The surface that the binder covers is a helical patch on the target, the HTH marR-type domain-containing protein from Paenibacillaceae. MarR-family proteins are typically DNA-binding regulators of transcription. The patch is chemically mixed: a row of acidic side chains runs along one edge, a nonpolar strip of cysteine, leucine, proline and isoleucine lies beside it, and a tyrosine and several arginines complete the surround. The structures and the binding outcomes described here were all computed from models, and none was measured in the laboratory.

Target sequence: MVRSEHSQHELAIGYIMGMAYRKITALLQHRLKDYDITTEQWSVLHKIYNSDGLIQKEIADRTGKDKPTITRIIDLLESKGLVRKQAGERDRRSFVVFATERGRELICETLPIERGVNEEVKQLMDAEEYEKLVELLQRIHLQLGEESQNKG

The binder was a helical miniprotein of 79 residues, which met this patch mainly through its first two helices.

Starting binder sequence: MSREELERALRELARKLVRNGYNEAAEELFFLAYMLKQGDNDKRKAAYYSSQARRLVRDNPRLSREVDALIAAFRRIMQ

Predicted starting complex, target first:
Amino acid sequence: MVRSEHSQHELAIGYIMGMAYRKITALLQHRLKDYDITTEQWSVLHKIYNSDGLIQKEIADRTGKDKPTITRIIDLLESKGLVRKQAGERDRRSFVVFATERGRELICETLPIERGVNEEVKQLMDAEEYEKLVELLQRIHLQLGEESQNKG
Amino acid sequence: MSREELERALRELARKLVRNGYNEAAEELFFLAYMLKQGDNDKRKAAYYSSQARRLVRDNPRLSREVDALIAAFRRIMQ
């Protein structure tokens, strides 16, 4: 069988992005080892911290995760005392999620650690390259697949 | 005041800032504390975090005095 010529010297973008992501999150997870929080839980808590209350749908949308996954993460964070749920007055099936004082303290205390990881990534390239990388990744996140849904 | 004592004081004040709704100022103090923990002597970085912490608590005179005192101590240690 002849190998595909267009694939022989180029890794698929998703594979490359996945390898890079796993390296970055493994480093962050190692540096967070004393805080009893996974990188996945940390990132959800950080989004809640940056917003004065989010409903589950908003968290799912901002993270790219499905609602069952977000519900499980929120339940874990709640069990650790890092967030609290508040039932919506108009919607019995949704909750507004807030960081607790403990959750806010955890985020504030660990932001320097997360910045240190980001600084190591930045040192692999110049500032302009880094800014462009972020822009392009955001374009993928926000725009991939939106056109097919809106062509109605 | 030793570096270790200053680090603890910065972290304690940062937690007090969180309790009083000054999350962004607390972040800046935790960055200063982390610099001490890591032995990071970058004076420009320290000046930036110090400046931001002072700006962010300016509307609260009591917290401003506490932040100013720890920043002054930080500057002496960084000399």

In the starting model, helix 1 of the binder faced the acidic edge. Its Arg11 and Arg15 formed salt bridges with the target's Glu109, Arg15 and Val18 packed against Glu105, and Arg19 lay against Glu101. Helix 2 covered the nonpolar strip: Phe30 rested on Cys108 and Glu109, Phe31 on Leu111, Pro112 and Arg115, and Tyr34 on Pro112 and Ile113. Binder Asn23 and Glu27 both reached the target's Tyr49, and binder Tyr49, on helix 3, hydrogen-bonded to the target's Arg115. Each candidate below was built on the running best, which at the outset was this design.

The first candidate carried E27V, in the middle of helix 2. Within the binder, this change was predicted to increase affinity for the target, and it became the running best. Glu27 had hydrogen-bonded to the target's Tyr49 while packing on Tyr49, Cys108 and Leu111. Val27 gave up Tyr49 but kept Cys108 and Leu111, and Phe31 lost its contact with Leu111. The gain therefore came despite fewer contacts, perhaps because a nonpolar side chain suits Cys108 and Leu111 better than a charged one.

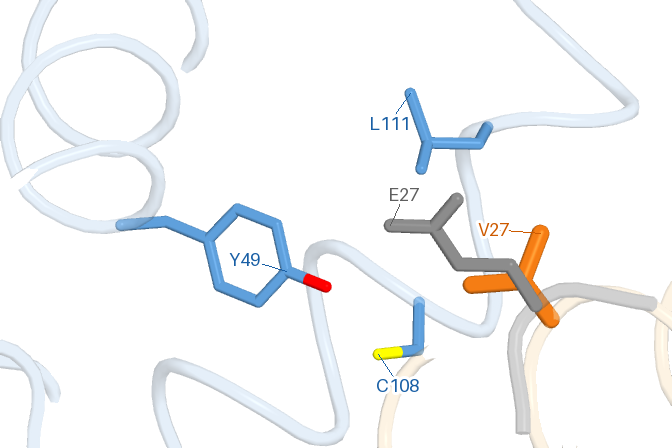
Close-up of E27V beside the target's Tyr49, Cys108 and Leu111, with the old side chain in gray, the new one in orange and the target's residues in blue. Each close-up shows one of several predicted models, with close polar atoms joined by dashes; the discussion ignores those that don't recur across predictions.

The second candidate combined R15Q + F30W + Y34A. The effect on affinity was predicted to be strongly detrimental, and the running best stood. Arg15 had paired with the target's Glu109, Phe30 had covered Cys108 and Glu109, and Tyr34 had covered Pro112 and Ile113. The variant could not be placed reliably on the target, so its new contacts cannot be described. The loss of a positive charge facing Glu109 may have contributed, but the three mutations were not separated.

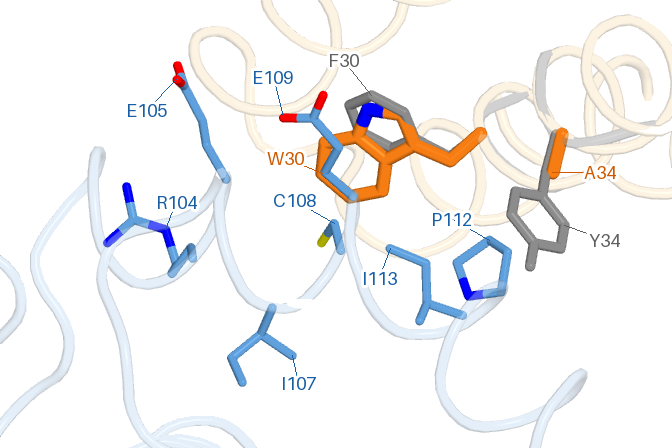
Close-up of F30W and Y34A, with the variant laid onto the earlier design's pose, near the target's Arg104, Glu105, Ile107, Cys108, Glu109, Pro112 and Ile113.

F30V was tried next, on its own; binding to the target dropped sharply, per the model, and the mutation was not kept. Phe30 had packed on the target's Cys108 and Glu109, whereas the valine variant had no dependable bound arrangement. Because this was a single mutation, the predicted loss belongs to position 30. Valine is smaller and lacks the aromatic ring, so it probably covered less of this surface.

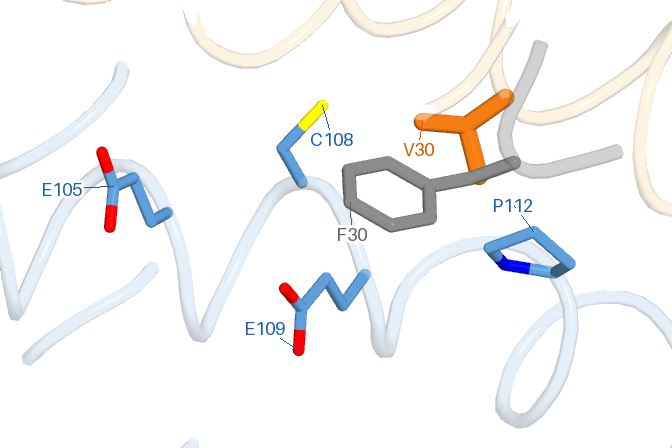
Close-up of F30V with the target's Glu105, Cys108, Glu109 and Pro112.

The fourth candidate placed three tryptophans along helix 2, as F30W + F31W + Y34W. Once these were introduced, the interaction between binder and target was predicted to weaken greatly, and the running best was unchanged. The residues replaced had together covered the target's Cys108, Glu109, Pro112, Ile113 and Arg115. No trustworthy pose emerged for the variant. Three bulkier side chains may have been too large for the existing packing, although the model does not show which of them mattered.

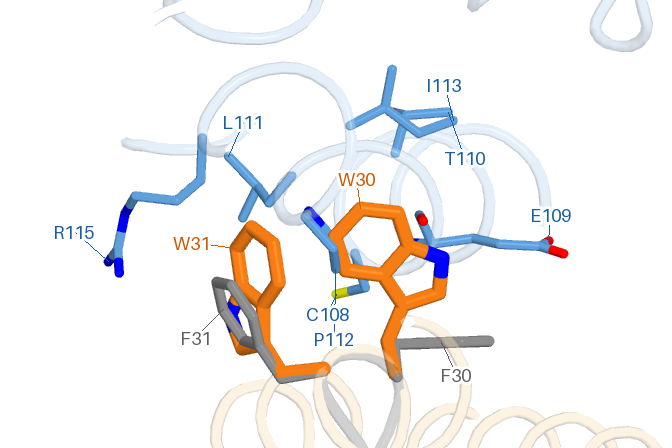
Close-up of F30W and F31W, with the variant laid onto the earlier design's pose, near the target's Cys108, Glu109, Thr110, Leu111, Pro112, Ile113 and Arg115.

The next candidate carried R11N + R19S + Y49F. Within the binder, this combination was predicted to decrease affinity for the target by a wide margin, and it was set aside. Arg11 had formed a salt bridge with the target's Glu109 and Arg19 had packed on Glu101, while binder Tyr49 by now made only a marginal contact with Arg115. The variant's placement was too uncertain to interpret. Two positive charges facing an acidic edge were removed together, which is a plausible reason for the loss, though not an isolated one.

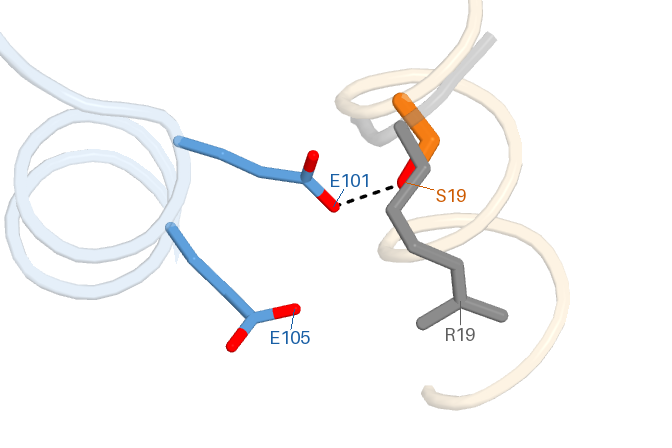
Close-up of R19S with the target's Glu101 and Glu105.

R11K + R19T + F30R followed. The effect on affinity was predicted to be strongly detrimental, leaving the running best in place. Lysine at position 11 retained the positive charge that had faced the target's Glu109, but threonine at position 19 did not retain the one near Glu101, and arginine replaced the aromatic ring over Cys108 and Glu109. Again the model settled on no clear pose. Replacing the ring of Phe30 with a charged chain may have been costly, but the combination cannot confirm it.

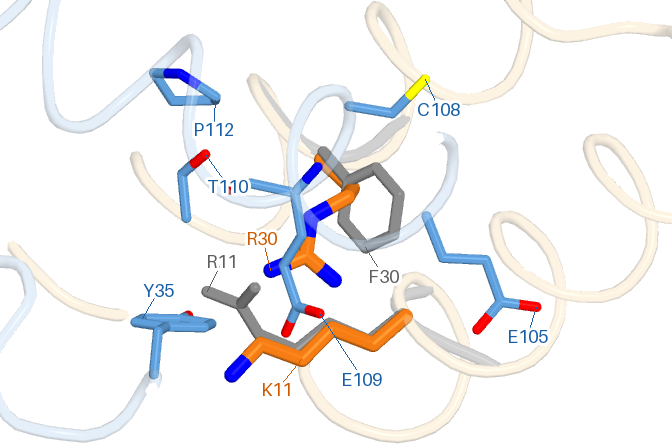
Close-up of F30R and R11K, with the variant laid onto the earlier design's pose, near the target's Tyr35, Glu105, Cys108, Glu109, Thr110 and Pro112.

R11N + V27A + F30Y were then tried together; binding to the target fell heavily, per the model, and none of the three was carried forward. Arg11 had been paired with the target's Glu109, Val27 had packed on Cys108 and Leu111, and Phe30 on Cys108 and Glu109. The variant's contacts could not be read with any confidence. The set removed a charge, shortened a nonpolar side chain and added a hydroxyl group to an aromatic one, and any of these could have contributed.

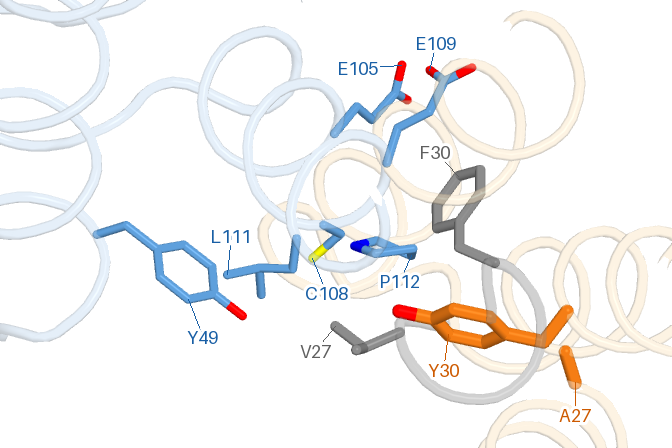
Close-up of F30Y and V27A, with the variant laid onto the earlier design's pose, near the target's Tyr49, Glu105, Cys108, Glu109, Leu111 and Pro112.

The eighth candidate carried N20Q + N23D + R44K. Once these were introduced, the interaction between binder and target was predicted to strengthen, and the candidate became the running best. Asn23 had only packed on the target's Tyr49. Asp23 hydrogen-bonded to Tyr49, formed a salt bridge with Arg104 and packed on Cys108. In addition, the backbone of Val18 hydrogen-bonded to Arg104, and Arg19 gained a salt bridge with Glu105. Positions 20 and 44 made no lasting target contact before or after, so the new negative charge opposite Arg104 is the likeliest source of the gain, though it was not tested alone.

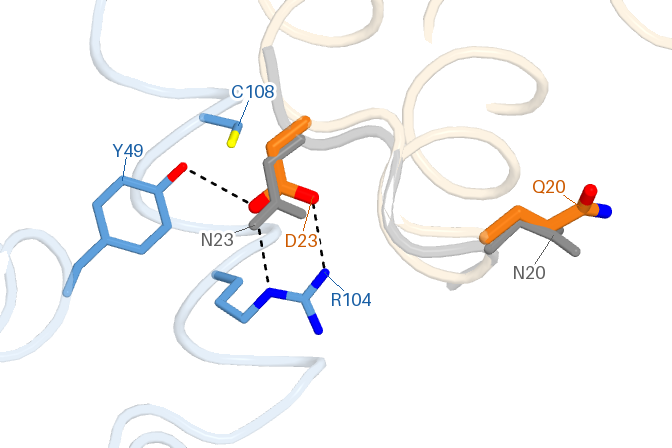
Close-up of N23D and N20Q with the target's Tyr49, Arg104 and Cys108.

D23W tested the same position alone. Within the binder, this change was predicted to decrease affinity for the target severely, and Asp23 was retained. Trp23 packed on the target's Arg104, but the hydrogen bond to Tyr49, the salt bridge with Arg104 and the contact with Cys108 all disappeared, as did the backbone hydrogen bond from Val18 to Arg104. A neutral aromatic side chain cannot replace the charge pairing with arginine, which probably explains much of the loss.

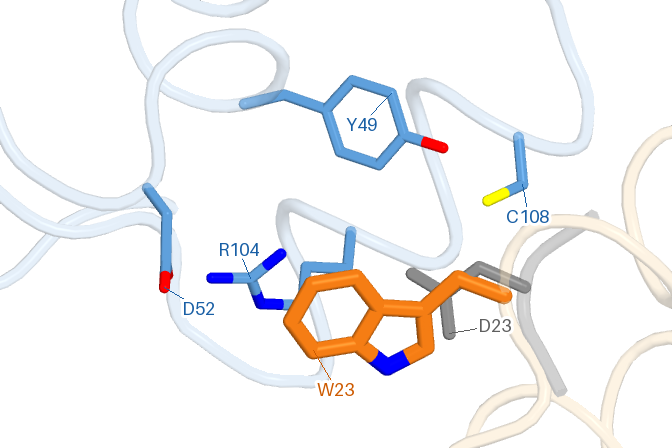
Close-up of D23W with the target's Tyr49, Asp52, Arg104 and Cys108.

R15G + R19Y + Y34I formed the next candidate. The effect on affinity was predicted to be strongly detrimental, and the running best was kept. Arg15 had held a salt bridge with the target's Glu109 and packed on Glu105, Arg19 had paired with Glu105 and packed on Glu101, and Tyr34 had covered Pro112 and Ile113. The model offered no firm pose for the variant. Two arginines were lost from the acidic edge at once, a likely but unseparated contribution.

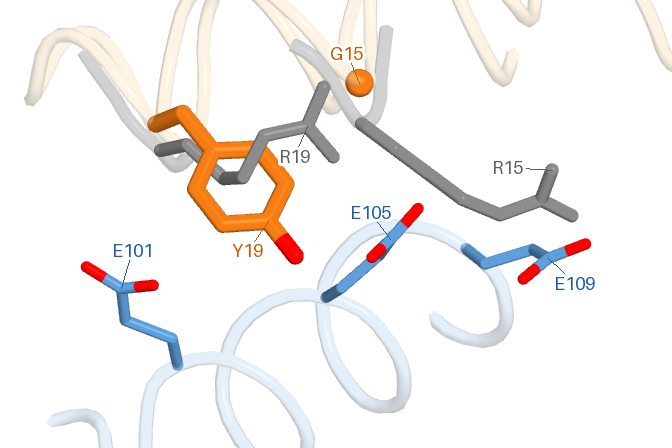
Close-up of R19Y and R15G with the target's Glu101, Glu105 and Glu109.

D23Q + F30M + K37V were tried next; binding to the target dropped by a large amount, per the model, and the candidate was rejected. Asp23 had engaged the target's Tyr49, Arg104 and Cys108, and Phe30, which now also reached Pro112, had packed on Cys108 and Glu109. Lys37 had touched nothing consistently. The variant's bound position remained unresolved. Glutamine is uncharged and could not have kept the salt bridge with Arg104, but the share due to each mutation is unknown.

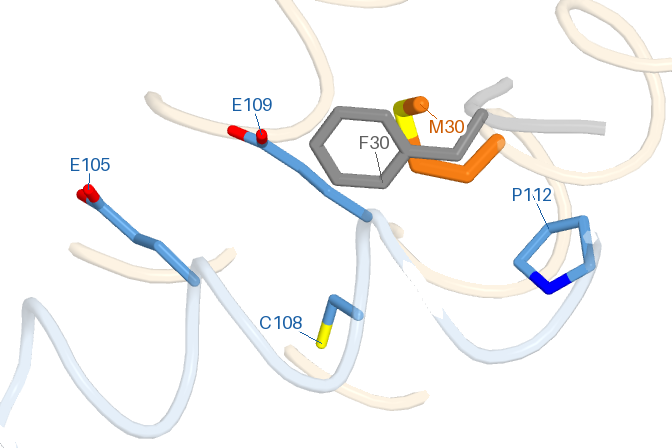
Close-up of F30M with the target's Glu105, Cys108, Glu109 and Pro112.

F30L returned to position 30 as a single mutation. Once it was introduced, the interaction between binder and target was predicted to weaken greatly, and Phe30 stayed. Leu30 still packed on the target's Cys108 and Glu109 but no longer reached Pro112, and the salt bridge between Arg11 and Glu109 was lost as well. Leucine is nonpolar but not aromatic, which suggests that hydrophobic character alone did not satisfy this site.

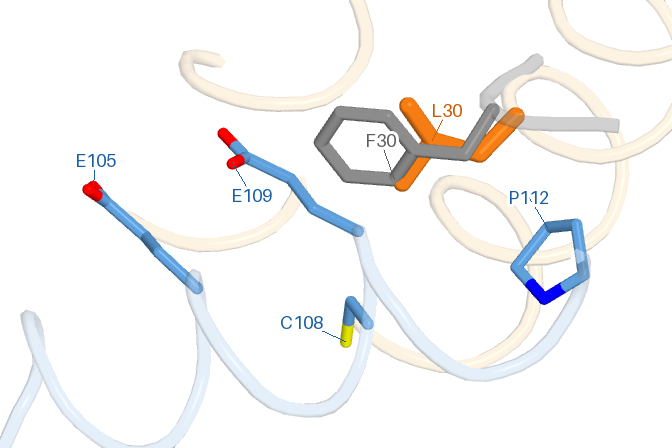
Close-up of F30L with the target's Glu105, Cys108, Glu109 and Pro112.

The thirteenth candidate carried R19F + V27T + F31L. Within the binder, this set was predicted to decrease affinity for the target, and it was not adopted. Phe19 kept its packing on the target's Glu101 but lost the salt bridge with Glu105. Thr27 scarcely met Cys108 and Leu111, Leu31 still covered Pro112 and Arg115, and Phe30 lost Pro112. The missing charge pair and the more polar side chain at position 27 are both reasonable suspects.

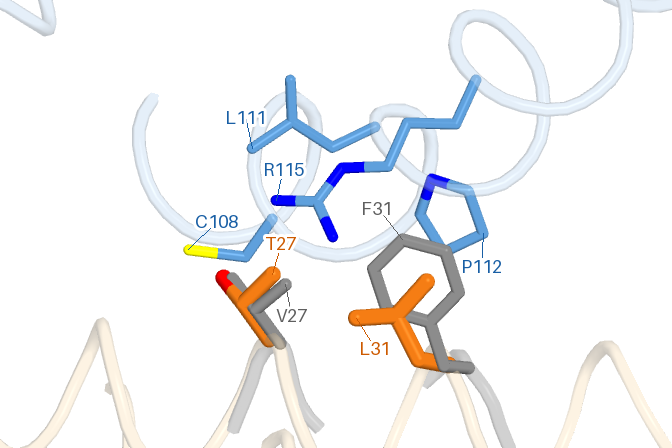
Close-up of F31L and V27T with the target's Cys108, Leu111, Pro112 and Arg115.

R75E reversed a charge on helix 4. The effect on affinity was predicted to be negligible, and the running best did not change. Neither Arg75 nor Glu75 made a lasting contact with the target, which is consistent with a position outside the interface.

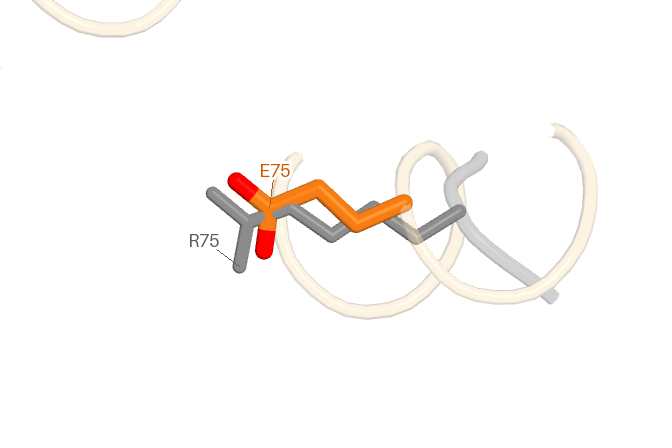
Close-up of R75E, with no target residue near enough to be drawn.

G21F, in the loop between helices 1 and 2, was tried alone; binding to the target held about steady, per the model, and the mutation was not carried forward. Gly21 had hardly met the target's Arg104, whereas Phe21 packed on it. Over the same change, Arg19 lost its salt bridge with Glu105. The gain and the loss may have offset each other.

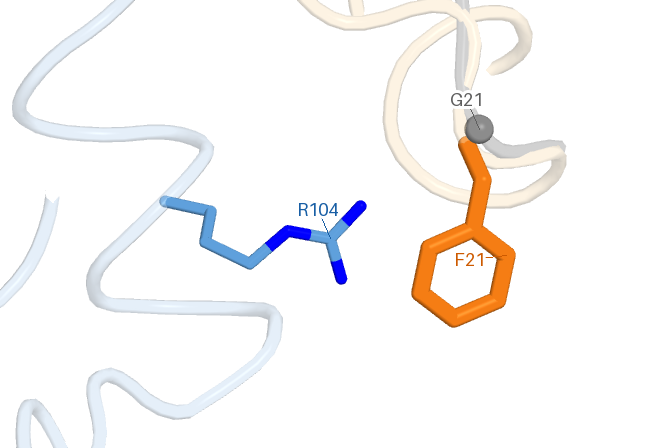
Close-up of G21F with the target's Arg104.

M78I lay near the end of helix 4. Once it was introduced, the interaction between binder and target was predicted to persist essentially unaltered, and the running best remained as it was. Methionine and isoleucine are both nonpolar, and neither made a steady target contact here.

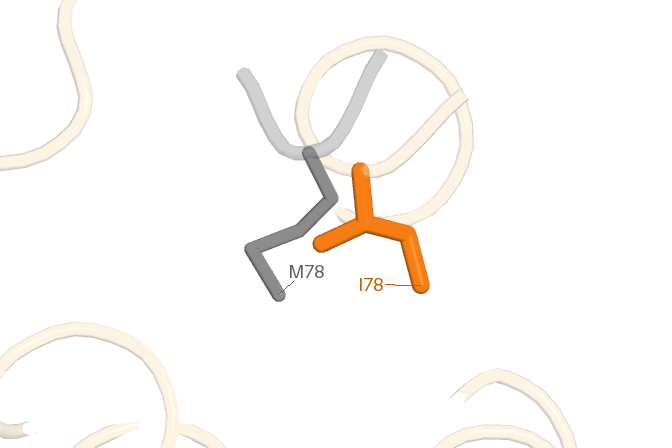
Close-up of M78I, with no target residue near enough to be drawn.

The next candidate combined R11Y + V27R + Y34H. Within the binder, these changes were predicted to decrease affinity for the target, and they were discarded. Tyr11 packed on the target's Glu109 but could not maintain the salt bridge. Arg27 kept Cys108 and Leu111 and added a hydrogen bond to Tyr49, and His34 kept Pro112 and Ile113. Phe31 regained Leu111, while Phe30 lost Pro112. The lost charge pair at Glu109 may have outweighed the new contacts.

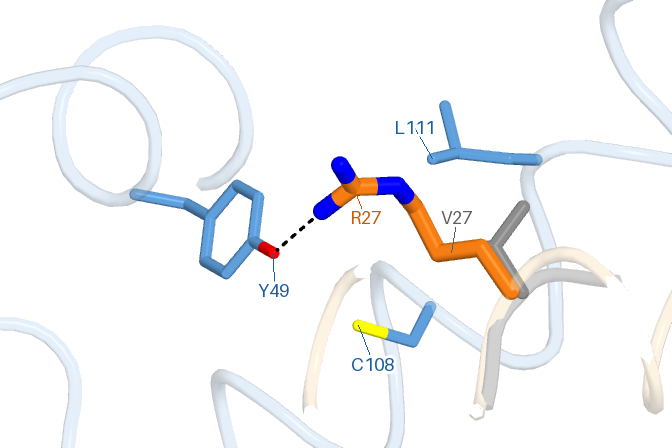
Close-up of V27R with the target's Tyr49, Cys108 and Leu111.

V27L enlarged a nonpolar side chain by a single carbon. The effect on affinity was predicted to be detrimental, and Val27 was retained. Leu27 still packed on the target's Cys108 and Leu111, but Asp23 lost its contact with Cys108 and Phe30 lost Pro112. The larger side chain may have disturbed its neighbors.

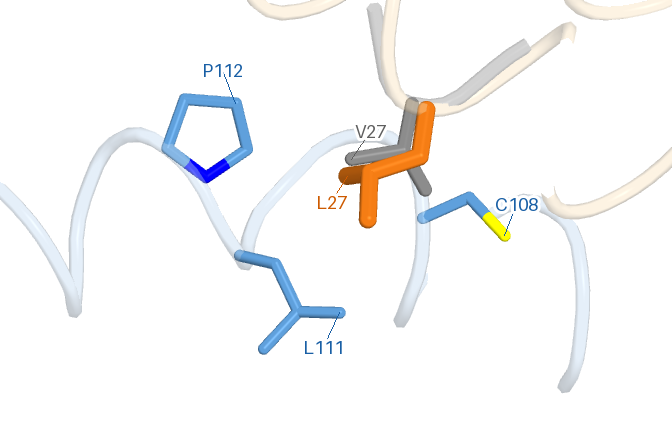
Close-up of V27L with the target's Cys108, Leu111 and Pro112.

Y34R was tried alone; binding to the target dropped, per the model, and Tyr34 was kept. Both side chains packed on the target's Pro112 and Ile113, so the listed contacts do not account for the difference. One possibility is that a charged side chain suits these nonpolar residues less well than an aromatic one.

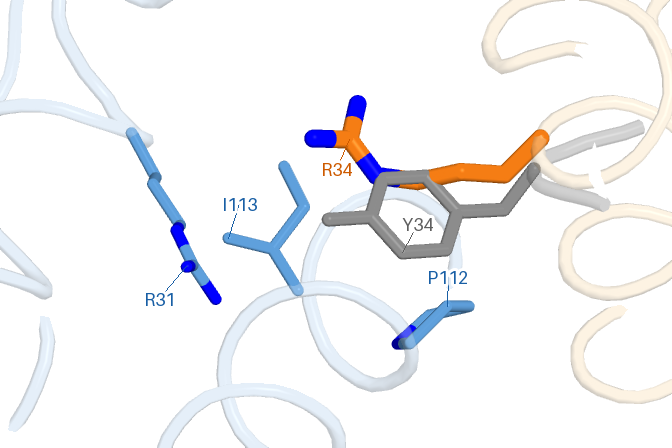
Close-up of Y34R with the target's Arg31, Pro112 and Ile113.

The best design overall was therefore the one carrying E27V + N20Q + N23D + R44K, and its affinity was predicted to be far stronger than that of the starting binder.

Final binder sequence: MSREELERALRELARKLVRQGYDEAAVELFFLAYMLKQGDNDKKKAAYYSSQARRLVRDNPRLSREVDALIAAFRRIMQ

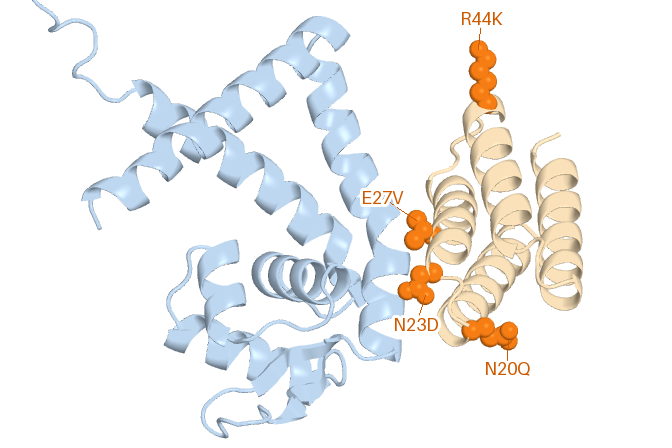
The whole final complex, with the target in pale blue, the binder in pale orange and the side chains that differ from the start shown as orange spheres.

In its model, the contacts described for the running best were joined by a salt bridge between binder Lys45 and the target's Glu119. Taken together, the predictions favor a binder that matches charge at the edges of this patch and nonpolar surface at its center. Along helix 1, they favor arginines at positions 11, 15 and 19 facing the target's Glu101, Glu105 and Glu109. Every candidate that altered one of these arginines was predicted to be worse, but always alongside other mutations, so the value of each remains uncertain.

At position 23, the predictions favor a short acidic side chain that can reach the target's Arg104 and Tyr49; tryptophan there was strongly disfavored on its own. Position 27 appears to want a small nonpolar side chain against Cys108 and Leu111, with valine preferred to both glutamate and leucine in single changes. Position 30 gave the clearest demand, for phenylalanine itself: valine and leucine each failed alone in the predictions, and the other replacements fared no better in combination. Tyrosine was preferred to arginine at position 34, over Pro112 and Ile113. Phenylalanine at position 31 remains a sensible choice, although its replacements were never isolated.

The predictions advise against removing positive charge from the acidic edge, trimming or enlarging the side chains over the nonpolar strip, and giving up the acid opposite Arg104. Positions 75 and 78, which lie away from the target, appeared tolerant of the single changes tried and offered little scope for improving affinity.